Fitting a helical minibinder to an XRE family regulator

How does a small protein grip a surface that is already comfortable in water? Our site, on an XRE family transcriptional regulator from Blastococcus, is rich in arginine and glutamine, with some nonpolar side chains among them. Any polar group that a binder covers gives up water and needs a suitable partner in return.

The target sequence is: MGHFCGDRLRHARLAAGLTREDLAQRAGVRSADRIRDWERGAHAPQARYVPRLAAALGVDPVALYDVDPARPTLRVLRLARGLSLQQLAQLTGVPIMTCQRIEQGRGHRHDLTALNRVSRALGSPAGRQDA

The starting binder, 73 residues long, is: MTIKEIRQEMEFVRRLLEFNMRELRRLLKAGSTSRDHLDHIKLTIQLIREQAQDYYYLYEDLQEAKREEAKAQ

Predicted starting complex, target first:
């Protein structure tokens, strides 16, 4: 469900030859302790850090999540783009609570227009093979 | 981030946290034990945890930014 994988973060960091302090500095994270907490699975990184971590590590941000990389969830797509729910709502014109429900799989029953806006903004059209 | 930007982000996170806390109260008061309802409670709790952690990190960032400003003067 949350799907962030701290082991993948750790392995990517070690593969890049970076200490936790190196990664924190490159990603604009205040301290190596936050990197350690994320690697241990205590917390997931906030959305704003996800693309910075991925760029510093040379990996696709989706690779940090326990999802099928061919079919990432809308939540993972949002996090991979570094968007908070507030930012997604602003980008799509969809109310923030509707965005939350859509990511939970609950909002599409009542508002297919909102589902389409969110999916399009995150690059997840129906079918997924039609870029 | 500047002190102003940190405070603004804290306000956004606080509003999300308050919303999800109200949602959790609503869900618990409804009293349903359906799987869908219990999953909704679990998800709402996870969002609250994430938002509380974000708020705490922003608070730490705010204190550091204040310390850096005072040191520069």
């Amino acid at each position: 469900m949350g799907h962030f994988c701290g082991d993948r973060l750790r392995h990517a960091r070690l593969a890049a030859g970076l200490t936790r302090e190196d990664l924190a500095q490159r990603a604009g994270v205040r301290s190596a302790d936050r990197i350690r907490d994320w690697e241990r699975g205590a917390h997931a990184p906030q959305a704003r850090y996800v693309p910075r971590l991925a760029a510093a590590l040379g990996v696709d941000p989706v690779a940090l999540y326990d999802v099928d990389p061919a079919r990432p969830t809308l939540r993972v797509l949002r996090l991979a783009r570094g968007l908070s729910l507030q930012q997604l709502a602003q980008l799509t014109g969809v109310p923030i609570m509707t965005c939350q429900r859509i990511e939970q799989g609950r909002g599409h029953r009542h508002d297919l227009t909102a589902l389409n806006r969110v999916s399009r903004a995150l690059g997840s059209p129906a079918g997924r093979q039609d870029a | 981030m500047t002190i102003k930007e940190i405070r603004q982000e804290m306000e956004f996170v606080r509003r999300l946290l308050e919303f999800n806390m109200r949602e959790l109260r609503r869900l618990l008061k409804a009293g349903s034990t359906s799987r869908d309802h219990l999953d909704h409670i679990k998800l709402t709790i996870q969002l609250i945890r994430e938002q509380a952690q974000d708020y705490y990190y922003l608070y730490e960032d705010l204190q550091e930014a204040k310390r850096e400003e005072a040191k520069a003067q």

Every structure and outcome here is computed, reflecting how a predictive model sees the interface, and none is measured in a laboratory.

At the outset, the binder's first helix sets Leu16 against target Ile96 and Phe19 against target Met97, while its Asn20 hydrogen bonds to target Gln100. The second helix runs from target Arg106, past Arg75, His43 and Gln46, to Arg34 and Arg30. Each trial makes substitutions in the best design so far, the baseline, and is judged against it.

Trial 1 makes the substitution E64H, which is predicted to be tolerated, with no real change. Late in the second helix, binder Glu64 rests against target Arg30 without forming a salt bridge, and histidine does the same. This contact apparently does not require a negative charge. The baseline keeps its glutamate.

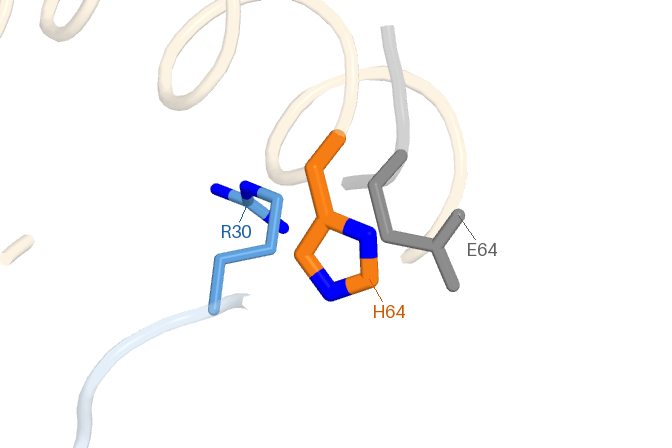
E64H beside target Arg30, with the old side chain in gray, the new one in orange and the target in blue. Only one of the repeated predictions is pictured each time, with dashes for its possible hydrogen bonds; some don't hold up in repeat predictions, and the text doesn't count them.

Trial 2 is D54K/L58V, and the predicted effect is strongly negative. In the baseline's second helix, Asp54 lies against target Gln46 and Leu58 grazes target Arg48. The variant cannot be placed reliably, so its contacts are unknown. Reversing a charge near an arginine could cause repulsion, though valine also suits a helix less well than leucine. We keep neither.

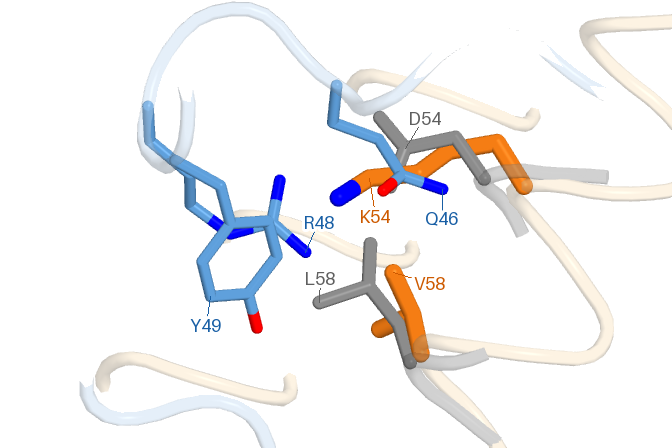
D54K/L58V laid onto the baseline's pose, with target Gln46, Arg48 and Tyr49.

With Q46Y/D61F, in trial 3, the modelled interaction gets much weaker. The binder's own Gln46 has no lasting contact with the target, whereas its Asp61 forms a salt bridge with target Arg34. Phenylalanine cannot replace that charge pair, making it the likelier culprit, but the variant has no dependable pose to check. The baseline stands.

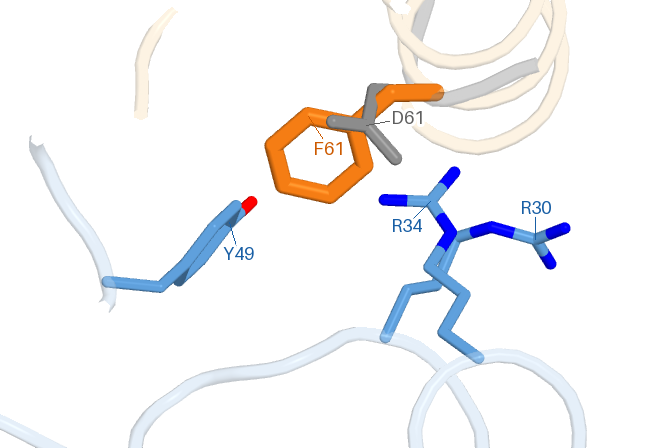
D61F superimposed on the baseline's pose, near target Arg30, Arg34 and Tyr49.

Trial 4, L16M/R49K, is expected to give a weaker binder. Binder Leu16 sits on target Ile96, binder Arg49 has no steady partner across the interface, and the new arrangement is uncertain. Flexible methionine may fit this nonpolar spot less well than branched leucine, although the two substitutions are not separated. Both are dropped.

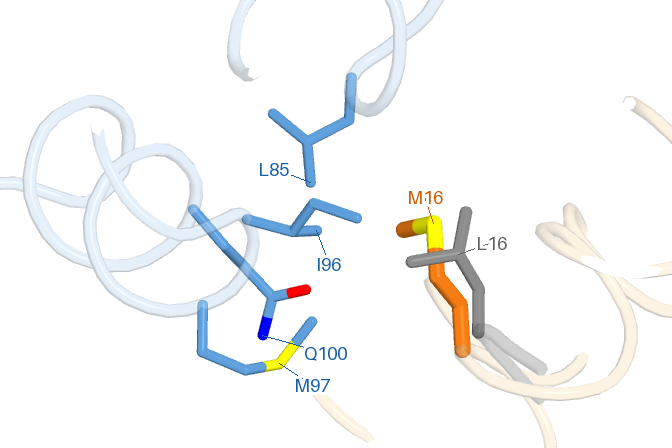
L16M among target Leu85, Ile96, Met97 and Gln100.

In trial 5 we have Y57N/E64N, and predicted affinity decreases sharply. Binder Tyr57 leans on target Arg34 and Gln46 and makes a backbone hydrogen bond with Arg34, while binder Glu64 meets target Arg30. The shorter asparagines may fail to reach these partners, but no trustworthy complex emerges to show it. We return to the baseline.

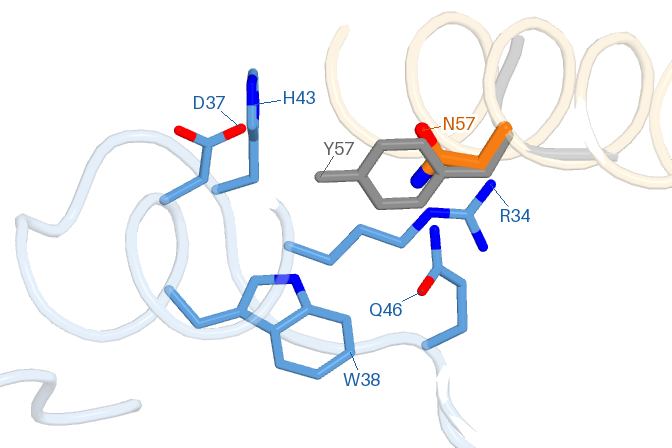
Y57N laid onto the baseline's pose, with target Arg34, Trp38, His43 and Gln46.

Trial 6 combines Q46H/Y57F/E64R and is predicted to be severely damaging. Binder position 46 has no steady contact to lose, position 57 keeps a ring but loses its hydroxyl, and position 64 turns positive beside target Arg30. Repulsion is plausible, yet with several changes and an unresolved pose we cannot assign blame. None is retained.

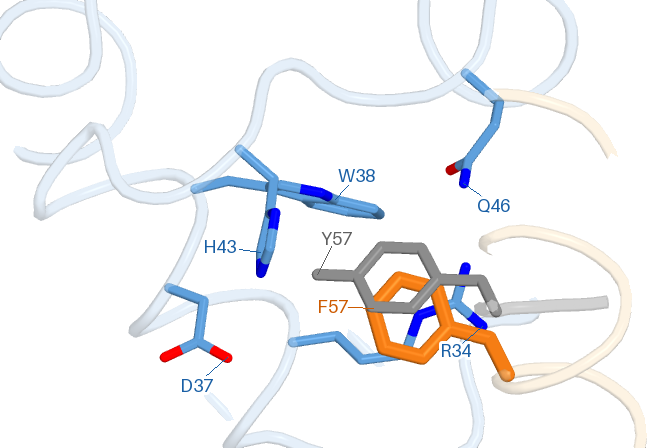
Y57F near target Arg34, Trp38, His43 and Gln46.

For trial 7, F19W/E50D/E60H, the predicted effect is negative. In the baseline, Phe19 covers target Met97, Glu50 pairs with target Arg75, and Glu60 pairs with target Arg30 and Arg34. The new contacts are unclear. A bulkier ring, a shorter acid or a lost charge could each be responsible, and the set is discarded.

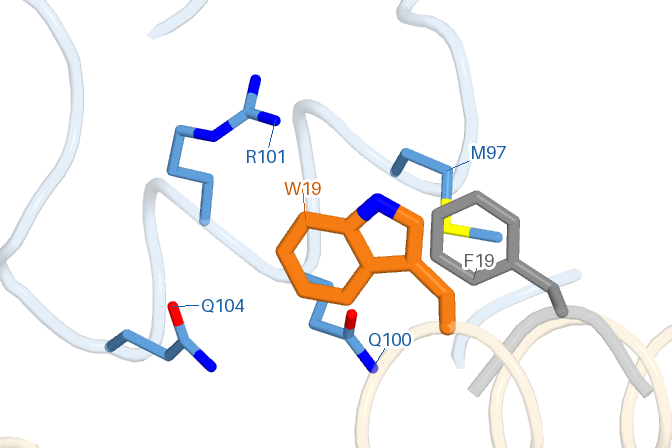
F19W with target Met97, Gln100, Arg101 and Gln104.

Trial 8 brings E50K/D54Q/L58K, and the modelled interaction gets weaker. The binder gives up the acid that pairs with target Arg75, neutralizes the one beside target Gln46, and adds a lysine near target Arg48. Without a reliable pose, we can only infer that a more positive helix suits these arginines poorly. The baseline is unchanged.

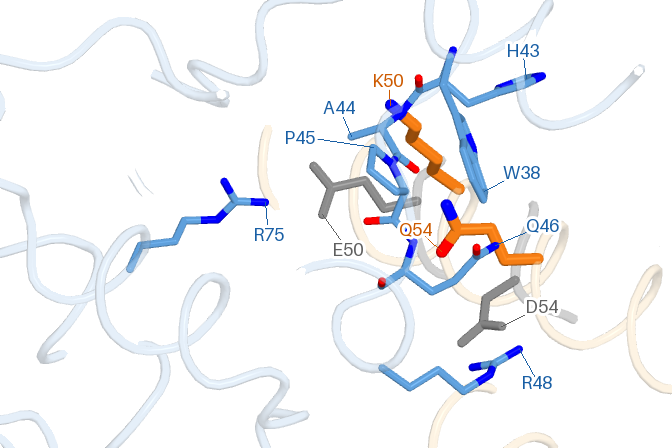
E50K and D54Q overlaid on the baseline's pose, with target His43, Gln46, Arg48 and Arg75.

Trial 9 is D36E/H40Y, which leaves predicted affinity about where it was. Early in the second helix, binder Asp36 has a salt bridge and a backbone hydrogen bond with target Arg106, and its glutamate replacement holds no steady contact. Binder Tyr40 lies against Arg106 as histidine does. Either the lost bonds matter little or tyrosine compensates. The pair is not adopted.

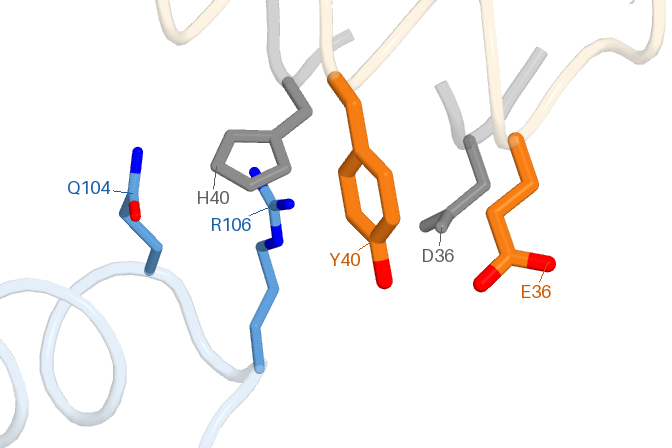
D36E/H40Y beside target Gln104 and Arg106.

Trial 10 makes the substitution F19Y, and predicted affinity increases. The ring on the binder's first helix still covers target Met97, and its new hydroxyl hydrogen bonds to target Arg101. Binder Leu16 also gains contact with target Leu85. Tyrosine seems suited to this border between nonpolar and charged surface, since it offers something to each. This design becomes the baseline.

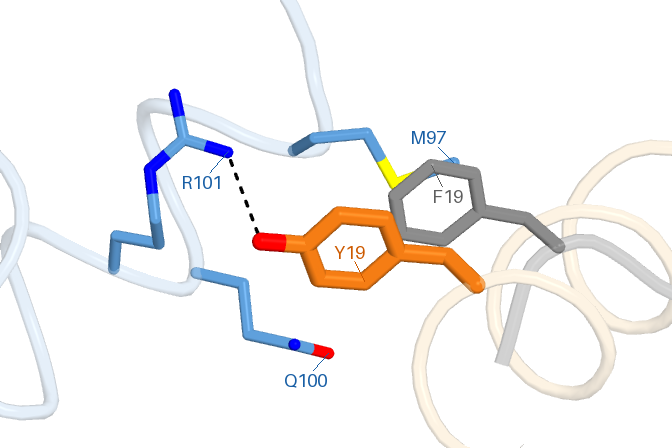
F19Y with target Met97, Gln100 and Arg101.

Trial 11, R15M/N20Y/L47F, is expected to give a far weaker binder. In the baseline, Arg15 just brushes target Met97, Asn20 hydrogen bonds to target Gln100, and Leu47, from the second helix, lies against target Gln100 and Gln104. Large rings converging on Gln100 may crowd it, though the variant's placement is too uncertain to confirm that. We carry none forward.

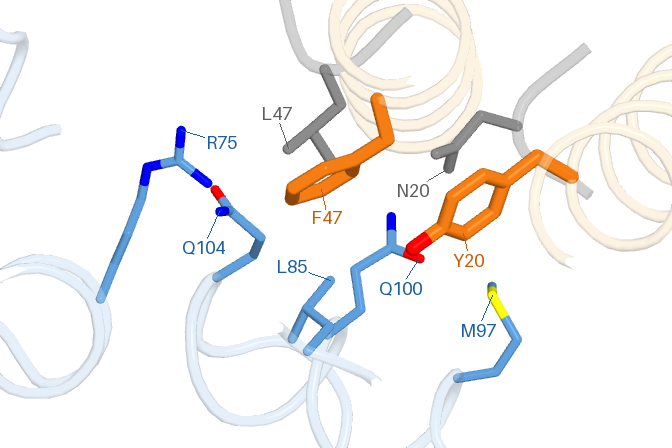
N20Y and L47F amid target Arg75, Leu85, Met97, Gln100 and Gln104.

In trial 12 the substitution is E64R, and the predicted effect is strongly negative. Binder Glu64 only skims target Arg30 in this baseline, yet with arginine there no convincing complex forms. Glutamate and largely neutral histidine are both accommodated, so a long, positive side chain facing Arg30 is the likely trouble. It may have contributed in trial 6 too. The baseline stays.

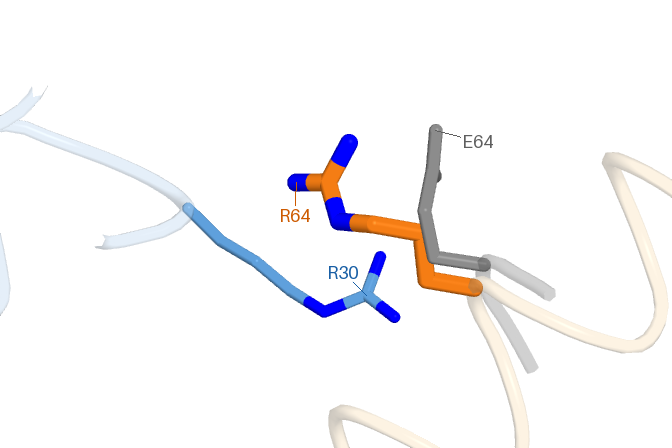
E64R next to target Arg30.

With Q51H/E64H, in trial 13, the modelled interaction gets stronger. Midway along the second helix, binder His51 preserves the glutamine's hydrogen bond to target Gln100. Binder His64 turns a glancing contact with target Arg30 into packing and a hydrogen bond. It is tempting to credit that bond, but E64H alone is neutral in the starting design, so His51 or the changed context may matter. Both enter the baseline.

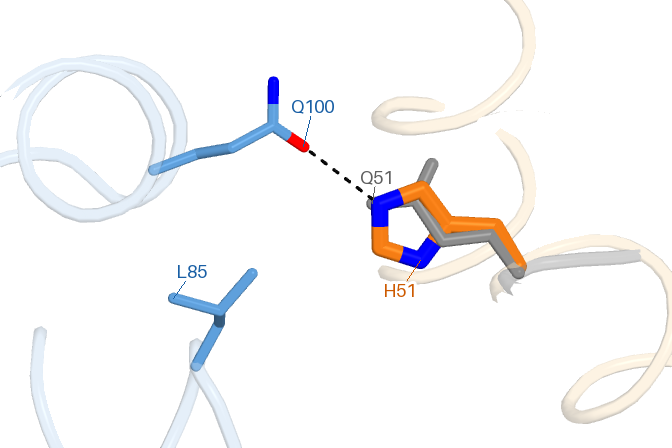
Q51H with target Leu85 and Gln100.

Trial 14 is D61Y, predicted to be highly damaging. Binder Asp61 now makes salt bridges with target Arg30, Arg34 and Arg48, and the tyrosine variant finds no well-defined pose. Together with the phenylalanine in trial 3, this suggests that an aromatic ring cannot stand in for a compact negative charge among these arginines. Aspartate remains.

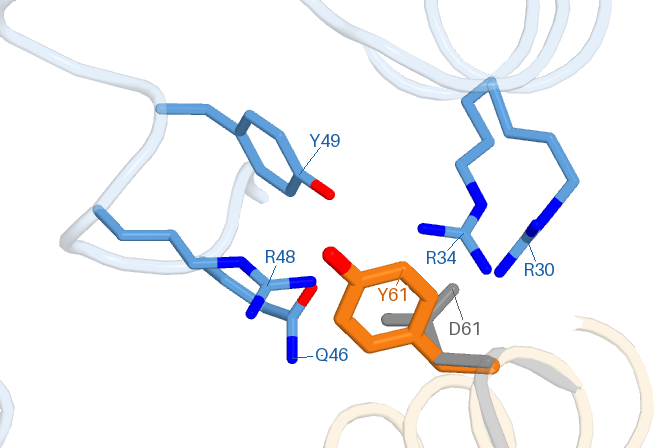
D61Y laid onto the baseline's pose, with target Arg30, Arg34, Arg48 and Tyr49.

For trial 15, Y57E, the predicted effect is positive. Binder Tyr57 touches target Arg34, Trp38, His43 and Gln46, and hydrogen bonds to Trp38. Glutamate surrenders much of this, but keeps the packing and backbone hydrogen bond with Arg34 and adds a hydrogen bond to target Gln46, against which binder Asp54 also settles. No new salt bridge appears, though an acid may suit the positive surroundings in a way that tyrosine, asparagine and phenylalanine cannot. Glu57 joins the baseline.

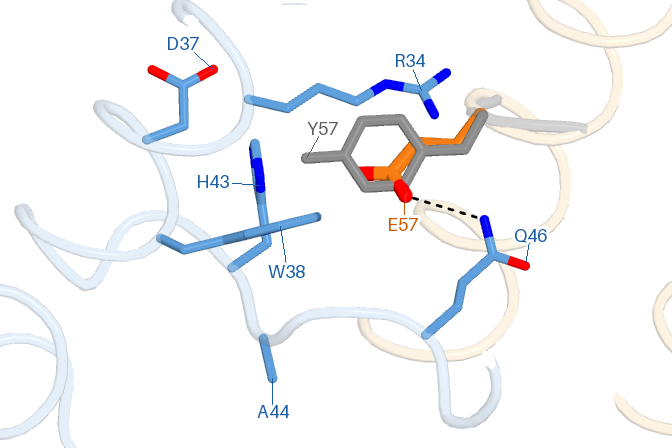
Y57E among target Arg34, Trp38, His43 and Gln46.

Trial 16 combines L43E/Q53H/L58Y and is predicted to be advantageous. Where binder Leu43 hardly reaches target Gln104, glutamate hydrogen bonds to it and forms a salt bridge with target Arg106. Binder His53 maintains contact with target His43, and Tyr58 rests on target Gln46, which leucine only grazes. Binder Asp54 gains a backbone hydrogen bond with that glutamine, while Leu16 loses touch with target Met97. The new charge pair is an attractive explanation, but it is not tested alone. All three are kept.

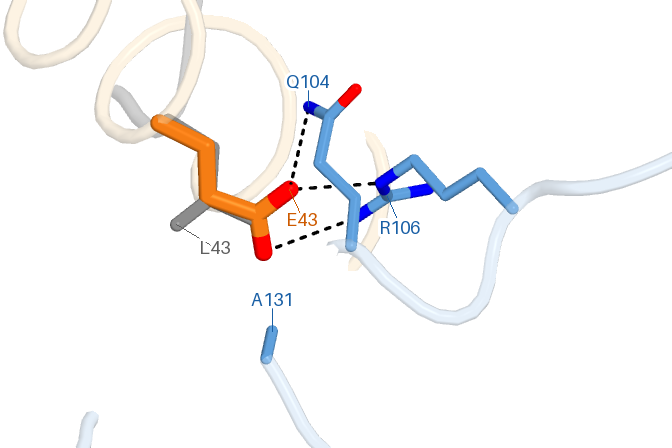
L43E beside target Gln104 and Arg106.

Trial 17, Q8I/F12A/H37S, is expected to give a stronger binder. On the first helix, Ile8 reaches target Gln86 where glutamine has no steady contact, and Ala12 still touches Gln86 despite losing the ring. Binder position 37 stays out of contact. Elsewhere, binder Glu9 gains packing against Gln86 and Glu43 against target Met1, while target Gln46 loses its packing with Asp54 and its hydrogen bond with Glu57. Less bulk may let the first helix seat better, but these mixed changes do not settle the cause. The substitutions are carried forward.

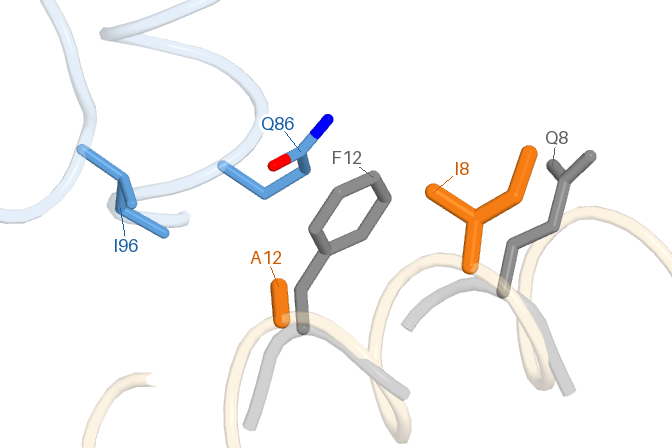
Q8I and F12A with target Gln86 and Ile96.

That design is the best overall. It carries Q8I/F12A/F19Y/H37S/L43E/Q51H/Q53H/Y57E/L58Y/E64H, has a confidently modelled interface, and is expected to be a far stronger binder than the starting design.

Its sequence is: MTIKEIRIEMEAVRRLLEYNMRELRRLLKAGSTSRDSLDHIKETIQLIREHAHDYYEYYEDLQHAKREEAKAQ

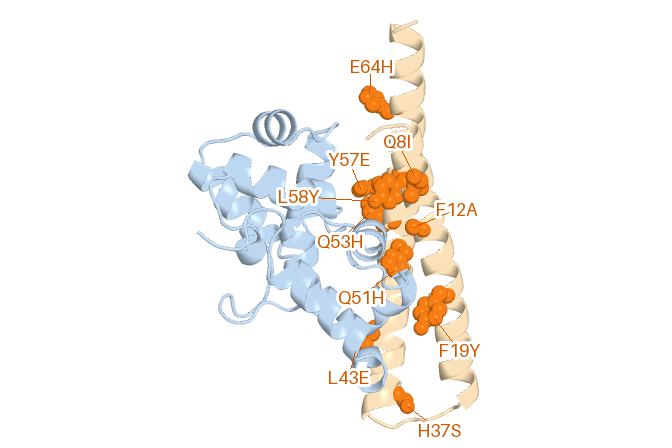
The whole final complex, with the target in pale blue, the binder in pale orange and side chains that differ from the start as orange spheres.

So what does this target want? Along the binder's second helix, the predictions favor acids facing the target's arginines. The clearest cases are Asp61, amid target Arg30, Arg34 and Arg48, and Glu57, against Arg34. Binder Glu43, Glu50 and Glu60 pair with target Arg106, Arg75 and Arg34 respectively, though their support comes from combined substitutions. The same caution applies to the polar rings at binder positions 51, 53, 58 and 64.

On the first helix, the predictions favor tyrosine at 19, spanning target Met97 and Arg101. More tentatively, they favor leucine at 16 against target Leu85 and Ile96, a small hydrogen bonding residue at 20 for target Gln100, and isoleucine at 8 with alanine at 12 around target Gln86.

They argue against arginine at binder position 64 and an aromatic ring at 61, and, less certainly, against lysines at 50, 54 and 58 or large rings together at 20 and 47. The favored binder covers the small nonpolar patch without crowding it and meets the surrounding arginines with negative charge or hydrogen bond acceptors.